# Shaping a nanobody against a cyanobacterial phosphopantetheinyl transferase

Our target is a protein from Cyanophyceae, the cyanobacteria, that contains a 4'-phosphopantetheinyl transferase domain. The site we will look at is built from helices and loops, and it mixes greasy side chains with charged ones.

Here is the target sequence: MIVLEHEQITGVKGIGIDITSILKIARLIDRCDCLRQRPLGDRETLNSLFTANEIDYCQSTSNPYQFYALCFATKEAVGKALGTGLAGIDWNEIEANITHEKLTIHLHGKARIQAKKCGVQDWSATWWHWDNHIFVHVLAH

And here is the nanobody we start from: QVQLQESGGGLVQPGGSLRLSCAASGTTYSLVLLGWYRQAPGKERELVASILNNGNAKYAESVEGRFTISRDNVKNTLYLQMNSLKPEDTAMYYCRDFYHDSWGQGTQVTVSS

Here is the predicted structure of the unmutated complex.
């Protein structure tokens, strides 16, 4: 269980936690690129899951699969915090931004509209890596 | 864990149509990418079509323009509308959940006069 010491309980509109296997994400990404039929086998398909900024960041690191898993887990955690999962929202409308290992969240399009409907004005996020998994904890304020 | 169950296969004449369904149950979050595969006797299983949770779809060249993949994210059901069917479309059709690497049992489509 991960609880931020300074967590703002008053005014919290939702909490989301996700645990994503780096290996499962790597297989998803590689199967898209390496399968002869190529069900997701190009950049356009990756753009349906991730924003251009997320892809650029992940590809710029020495650990791209770790950061793809971080972006994926962030999207899942946001969906859980909103209480709807990703119903009615596109995956690439939830953007994880990683700067100096700090995770921030930017919502676009329908995801932003849904968050406003839920009274969410801001996001807090933490993440960590353990045993080939990425853990993400988000708070919707 | 995701369980997948196909239905809607059958015998149809050339030029006919069929609609396949695949119901997903169990842990159905993270159905990010779903697809239909087919396997004719003596051949390798091949991808027919795939669809992301946002509706973005891709098709094998051999079925483009004739087949339409779709999904209902509320019912967690995947569909394949097959039009202008040809004898070479005869195969066992399988649905797949890529993230969980799960497969259905298959449904037979036979195109014959």
């Amino acid at each position: 269980m991960i609880v931020l010491e300074h967590e703002q309980i008053t005014g919290v509109k939702g909490i989301g936690i996700d645990i994503t296997s780096i290996l499962k994400i790597a297989r998803l990404i590689d199967r898209c690129d390496c399968l002869r039929q190529r069900p997701l086998g190009d950049r356009e398909t990756l753009n349906s899951l991730f924003t251009a900024n997320e892809i650029d960041y992940c590809q710029s690191t020495s650990n791209p699969y770790q950061f793809y898993a971080l972006c994926f887990a962030t999207k899942e955690a946001v969906g859980k915090a909103l209480g709807t999962g990703l119903a009615g929202i596109d995956w690439n409308e939830i953007e994880a931004n990683i700067t100096h290992e700090k995770l921030t969240i930017h919502l676009h399009g329908k995801a932003r509209i849904q968050a406003k409907k839920c009274g969410v004005q801001d996001w807090s996020a933490t993440w960590w890596h353990w045993d080939n998994h990425i853990f993400v904890h988000v708070l919707a304020h | 864990q995701v369980q997948l169950q196909e239905s809607g296969g059958g015998l149809v004449q050339p030029g006919g149509s069929l609609r396949l369904s695949c119901a997903a149950s169990g842990t159905t979050y993270s159905l990010v990418l779903l697809g239909w595969y087919r396997q004719a006797p003596g051949k390798e299983r091949e991808l027919v079509a795939s669809i992301l949770n946002n509706g973005n779809a891709k098709y094998a060249e051999s079925v483009e323009g004739r087949f339409t993949i779709s999904r209902d994210n509320v019912k967690n059901t995947l569909y394949l509308q097959m039009n202008s069917l040809k004898p070479e479309d005869t195969a066992m059709y399988y649905c797949r959940d890529f993230y969980h690497d799960s497969w259905g049992q298959g449904t037979q489509v036979t195109v014959s006069s």

Residues are numbered sequentially along each chain, without an antibody numbering scheme. At each step we make one or two replacements in the best design so far, which I will call the template. All the structures and changes in binding come from computation, and none from experiment.

## The three binding loops

Step 1 pairs L33V in CDR1 with Y99S in CDR3, and predicted binding is reduced. Both side chains shrink, but we cannot say which replacement matters. Neither this variant nor the starting nanobody can be placed reliably on the target, so we have no contacts to compare.

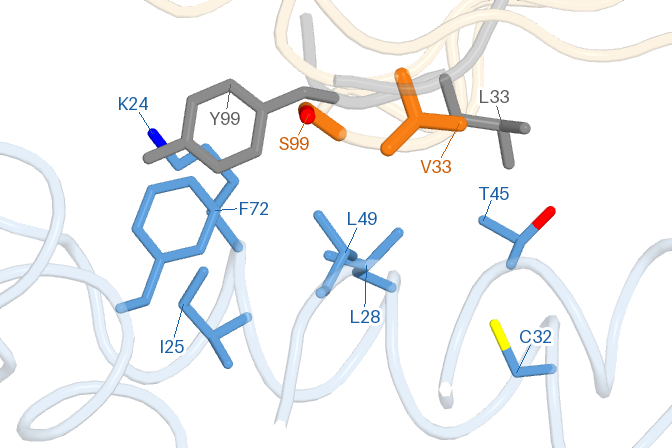
Binder replacements L33V and Y99S, with old side chains in gray and new ones in orange, near target residues in blue, including K24, L28 and F72. Only one of the repeated predictions is pictured each time, with dashes for its possible hydrogen bonds; the description keeps to bonds found in a majority of the models.

In step 2 we try L33S alone, and the nanobody is predicted to bind worse. Its position is again uncertain. Valine and serine both offer less greasy surface than leucine, which may be what the two losses share.

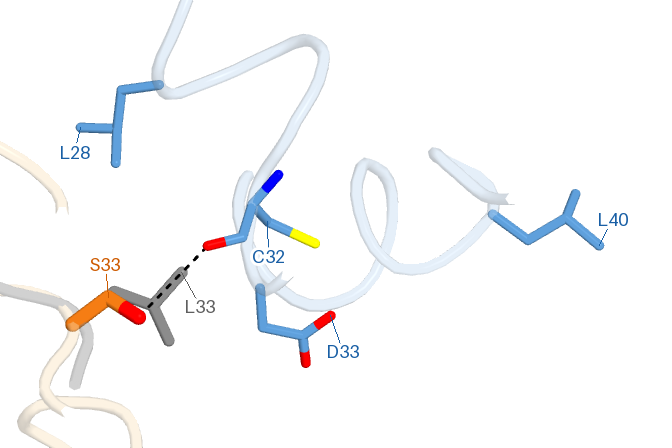
Binder L33S, with target L28, C32, D33 and L40.

Step 3, D101G in CDR3, also reduces predicted binding. Glycine removes a negative charge and loosens the backbone, and without a trustworthy complex either could be the cause.

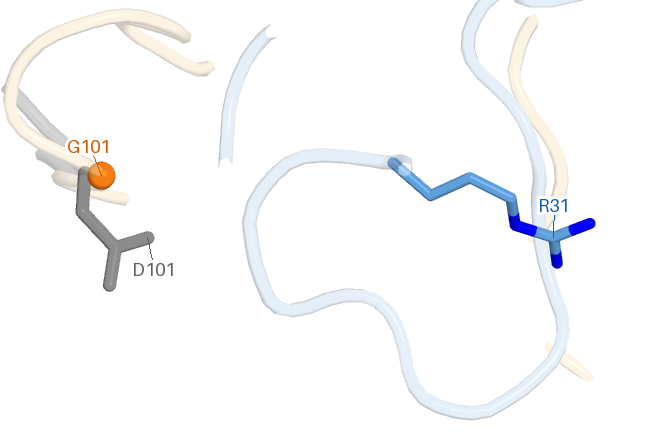
Binder D101G, with target R31.

Step 4 reverses two CDR3 charges with R96E and D101R, and the result is predicted to bind worse. No dependable arrangement emerges. Since the net charge stays the same, we might infer that it matters where each charge sits.

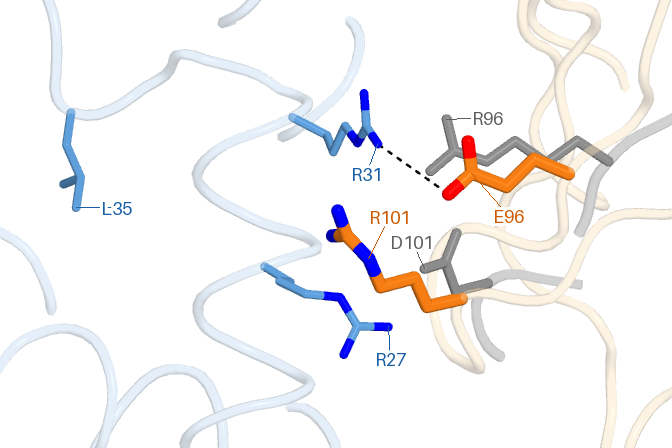
Binder R96E and D101R, with target R27, R31 and L35.

For step 5 we combine V32Y in CDR1 with F98L in CDR3. Predicted binding is reduced. One loop gains an aromatic ring while the other loses one, and we have no reliable contacts to separate the effects.

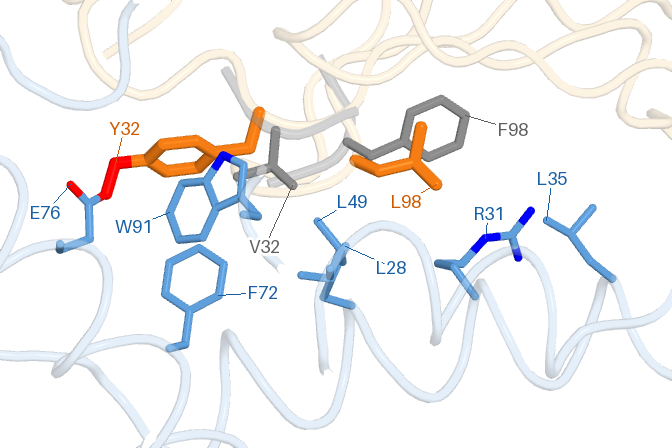
Binder V32Y and F98L, with target residues including L28, L49, F72 and W91.

Step 6, Y29H in CDR1, leaves predicted binding essentially unchanged. One polar ring may stand in for another, though the placement remains unsettled. The template keeps its tyrosine.

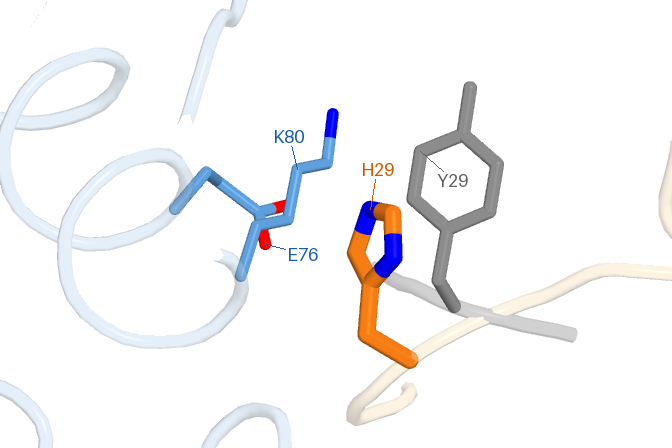
Binder Y29H, with target E76 and K80.

With V32S, step 7 gives a nanobody predicted to bind worse. Contacts cannot explain this yet, but neither small, polar serine nor the earlier bulky tyrosine helps, so perhaps the position suits a compact hydrophobic residue.

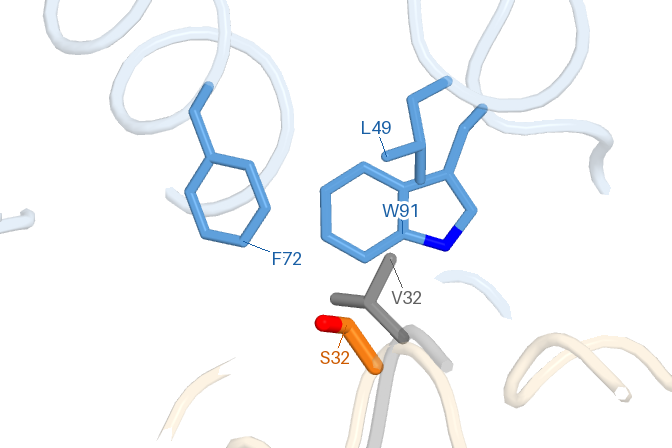
Binder V32S, with target L49, F72 and W91.

Step 8 makes K58I in CDR2, and predicted binding is reduced. A flexible, positive side chain becomes branched and greasy, and the complex is still too uncertain to interpret. Our template remains the starting sequence.

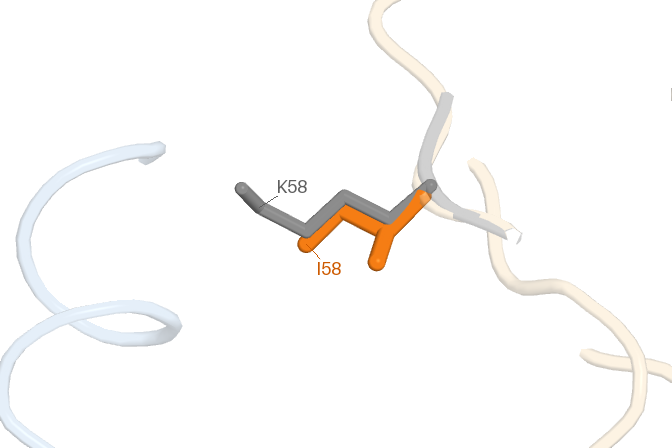
Binder K58I, with the old binder laid onto the new pose and no target residue near enough to draw.

## Around target F72, D33 and R31

Step 9 makes Y99L in CDR3, and predicted binding is improved. The nanobody now takes a credible position, with its L99 resting against target F72. Leucine is purely hydrophobic, and it plausibly fits beside that ring better than the larger tyrosine or the small, polar serine of step 1. We carry Y99L forward.

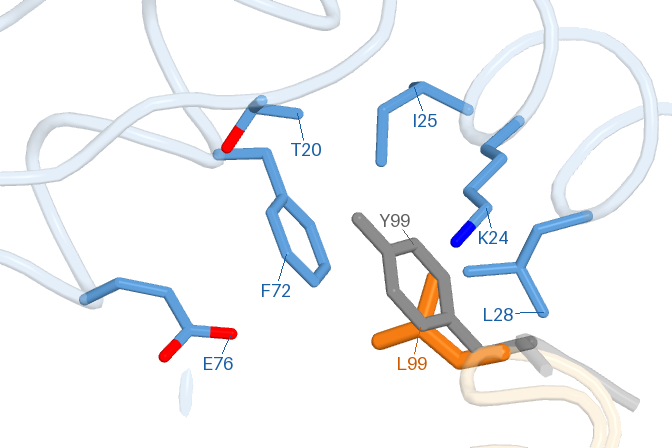
Binder Y99L, with target residues including K24, I25, L28 and F72.

Next door, step 10 tries F98P, which is predicted to bind worse. In the template, binder F98 lies against target D33. With proline, the complex becomes uncertain again. Losing the ring or constraining the backbone might unsettle CDR3 in this particular sequence, and the template stays as it is.

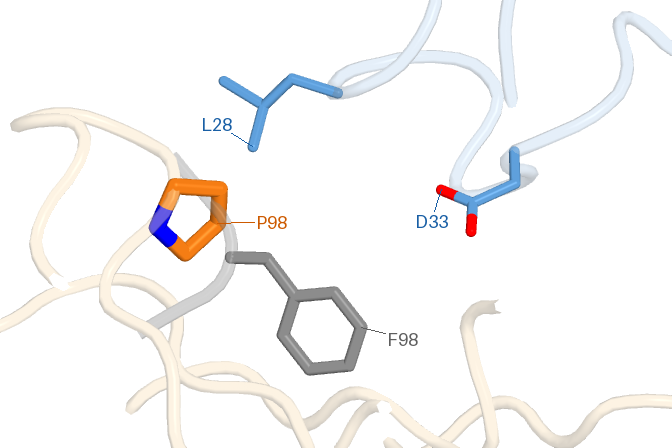
Binder F98P, with target L28 and D33.

Step 11 puts S50K into CDR2 and reduces predicted binding. Binder S50 forms a hydrogen bond with target R31, whereas the lysine variant has no reliable placement. A long, positive side chain beside an arginine probably brings both crowding and repulsion, so we keep serine.

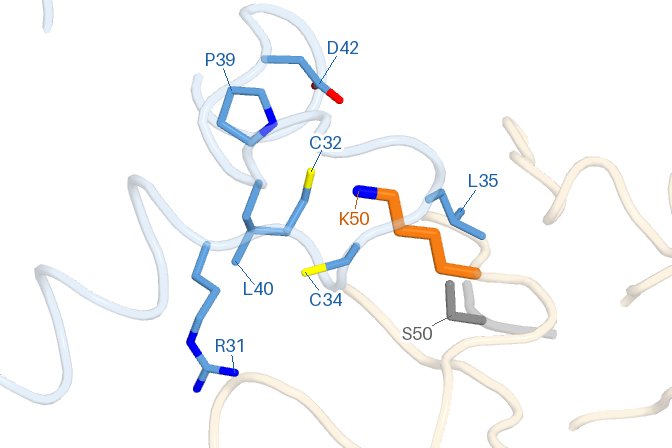
Binder S50K, with target residues including R31, L40 and D42.

## CDR1 and the target loop around W91

Step 12 is T28Y in CDR1, and this nanobody is predicted to bind better. Neither the threonine nor the tyrosine makes lasting contact with the target, so the contacts leave the gain unexplained. T28Y joins the template.

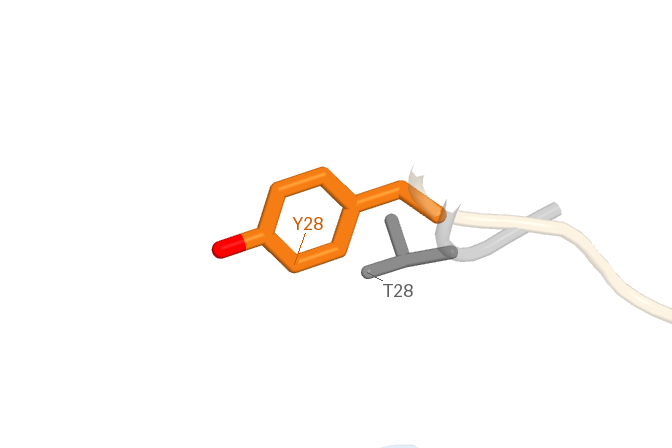
Binder T28Y, with the old binder laid onto the new pose and no target residue within drawing range.

Step 13 combines N53Y in CDR2 with F98P in CDR3, and predicted binding is improved. Before the replacement, binder N53 forms a hydrogen bond with target S48. The tyrosine makes hydrogen bonds to the backbone of target S48 and W91, and nestles against L49, D90 and W91. That is the kind of double duty tyrosine can do, with a broad ring for packing and a polar tip. Meanwhile, binder position 98 gives up its contact with target D33, and the proline only grazes target K24.

The neighbors adjust too. Binder S50 gains a backbone hydrogen bond with target R31, binder L52 settles against that same arginine, and binder N54 bonds to target S48. In exchange, binder S30 loses its hydrogen bond to target E76, and binder V32 parts from target L28 and L49.

It is tempting to credit the tyrosine, since F98P alone fares worse in step 10. But that is a different template, and we never see N53Y alone. The gain belongs to the pair, and both go forward.

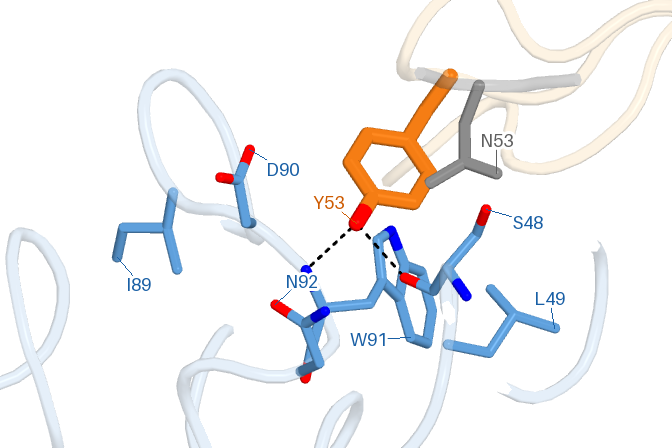
Binder N53Y, with target residues including S48, L49, D90 and W91.

## The charged stretch from target R31 to E44

In step 14 we make R96E by itself in CDR3. Predicted binding is reduced. Binder R96 forms a salt bridge with target D33, while the glutamate pairs with target R31 and the nanobody shifts.

Some contacts appear: binder S30 and Y37 form hydrogen bonds with target E76 and R31, respectively, and binder V32 meets target L49. But target R31 loses its hydrogen bonds with binder S50 and its packing with binder L52. The new salt bridge seems a poor trade for the old one plus that hold by CDR2, and the template keeps R96.

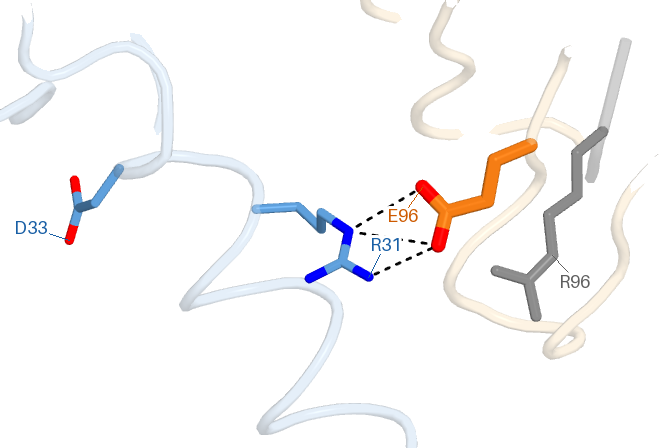
Binder R96E, with target R31 and D33.

Step 15 brings N56K into CDR2, and the nanobody is predicted to bind far worse. Binder N56 holds target R31 through hydrogen bonds, including a backbone one. Lysine instead lies against target E44, forms a salt bridge with it, and bonds to target S48.

Those sound like good contacts, but the nanobody moves, its S50 loses the hydrogen bonds to target R31, and its Y29 leaves target K80. The likely lesson is that a short, neutral amide supports a network around target R31 that is worth more than an extra charge pair. We keep the asparagine.

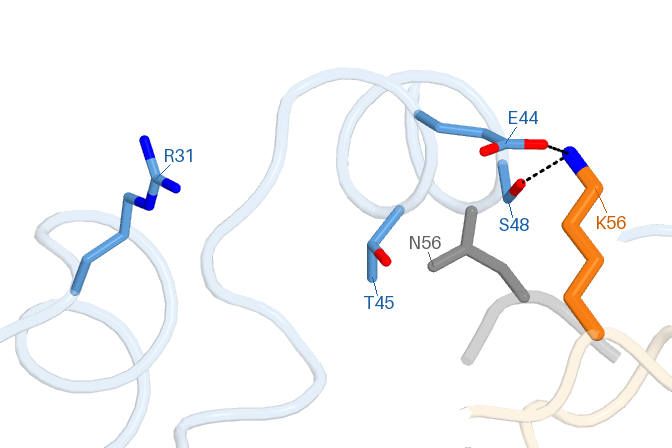
Binder N56K, with target R31, E44, T45 and S48.

Step 16 pairs N56K with K58T, also in CDR2, and predicted binding is greatly reduced relative to the template. There, binder K58 lies along target R31 and forms salt bridges with target D42 and E44. Threonine makes no stable contact, and binder K56 takes over both acids while packing against E44.

The nanobody shifts again. Its L99 gains a backbone hydrogen bond with target K24, but its L33 leaves target L28, and its positions 50 and 56 no longer bond to target R31. Both N56K variants lose those bonds, which suggests that satisfying the acids cannot make up for releasing the arginine. Neither replacement is kept.

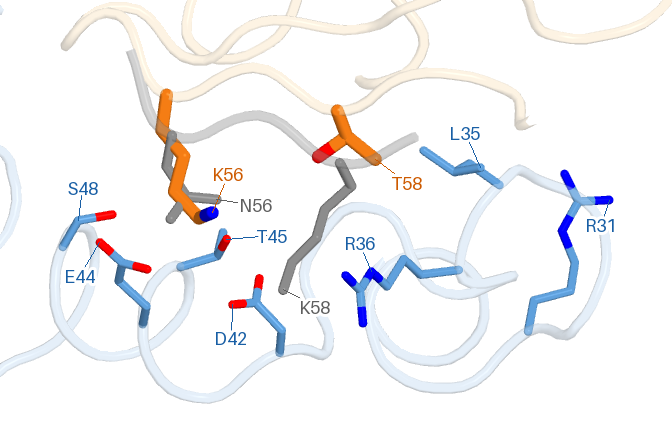
Binder N56K and K58T, with target residues including R31, D42 and E44.

## The interface as a whole

The best design is the template from step 13, carrying T28Y, N53Y, F98P and Y99L. It is predicted to bind far better than the starting nanobody, although confidence in the modelled interface is only moderate.

Here is its sequence: QVQLQESGGGLVQPGGSLRLSCAASGTYYSLVLLGWYRQAPGKERELVASILYNGNAKYAESVEGRFTISRDNVKNTLYLQMNSLKPEDTAMYYCRDPLHDSWGQGTQVTVSS

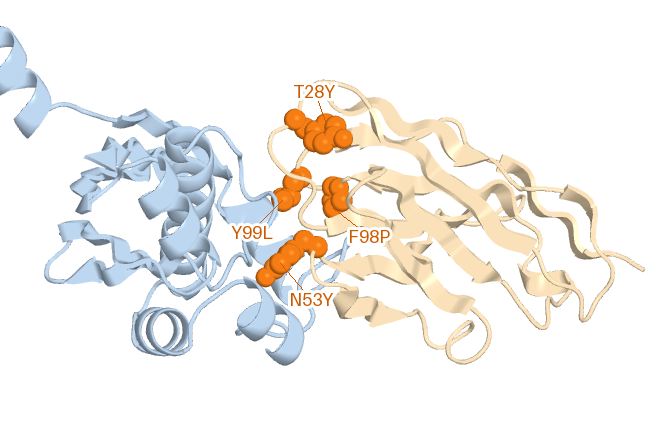
The whole final complex, with the target in pale blue, the binder in pale orange and the side chains that differ from the start as orange spheres.

So what does this target want? First, the predictions favor modestly sized hydrophobic side chains. Binder L99 meets target K24, L28 and F72, binder V32 meets target F72 and W91, and binder L33 meets target L28 and R31. Tyrosines add further packing: binder Y29 lies against target K80, and binder Y53, favored in company with P98, against the loop at target W91.

Second, they favor small, neutral hydrogen-bonding residues at binder positions 50 and 56, which hold target R31 with help from binder L52. Third, they favor matched charges, with binder K58 facing target D42 and E44, binder R96 facing target D33, and binder D101 facing target K24.

They argue against shrinking binder V32 or L33 to serine, and against removing or reversing those charges. They also disfavor lysine at binder position 50 and, most strongly, at 56, where new salt bridges appear to come at the cost of the hold on target R31.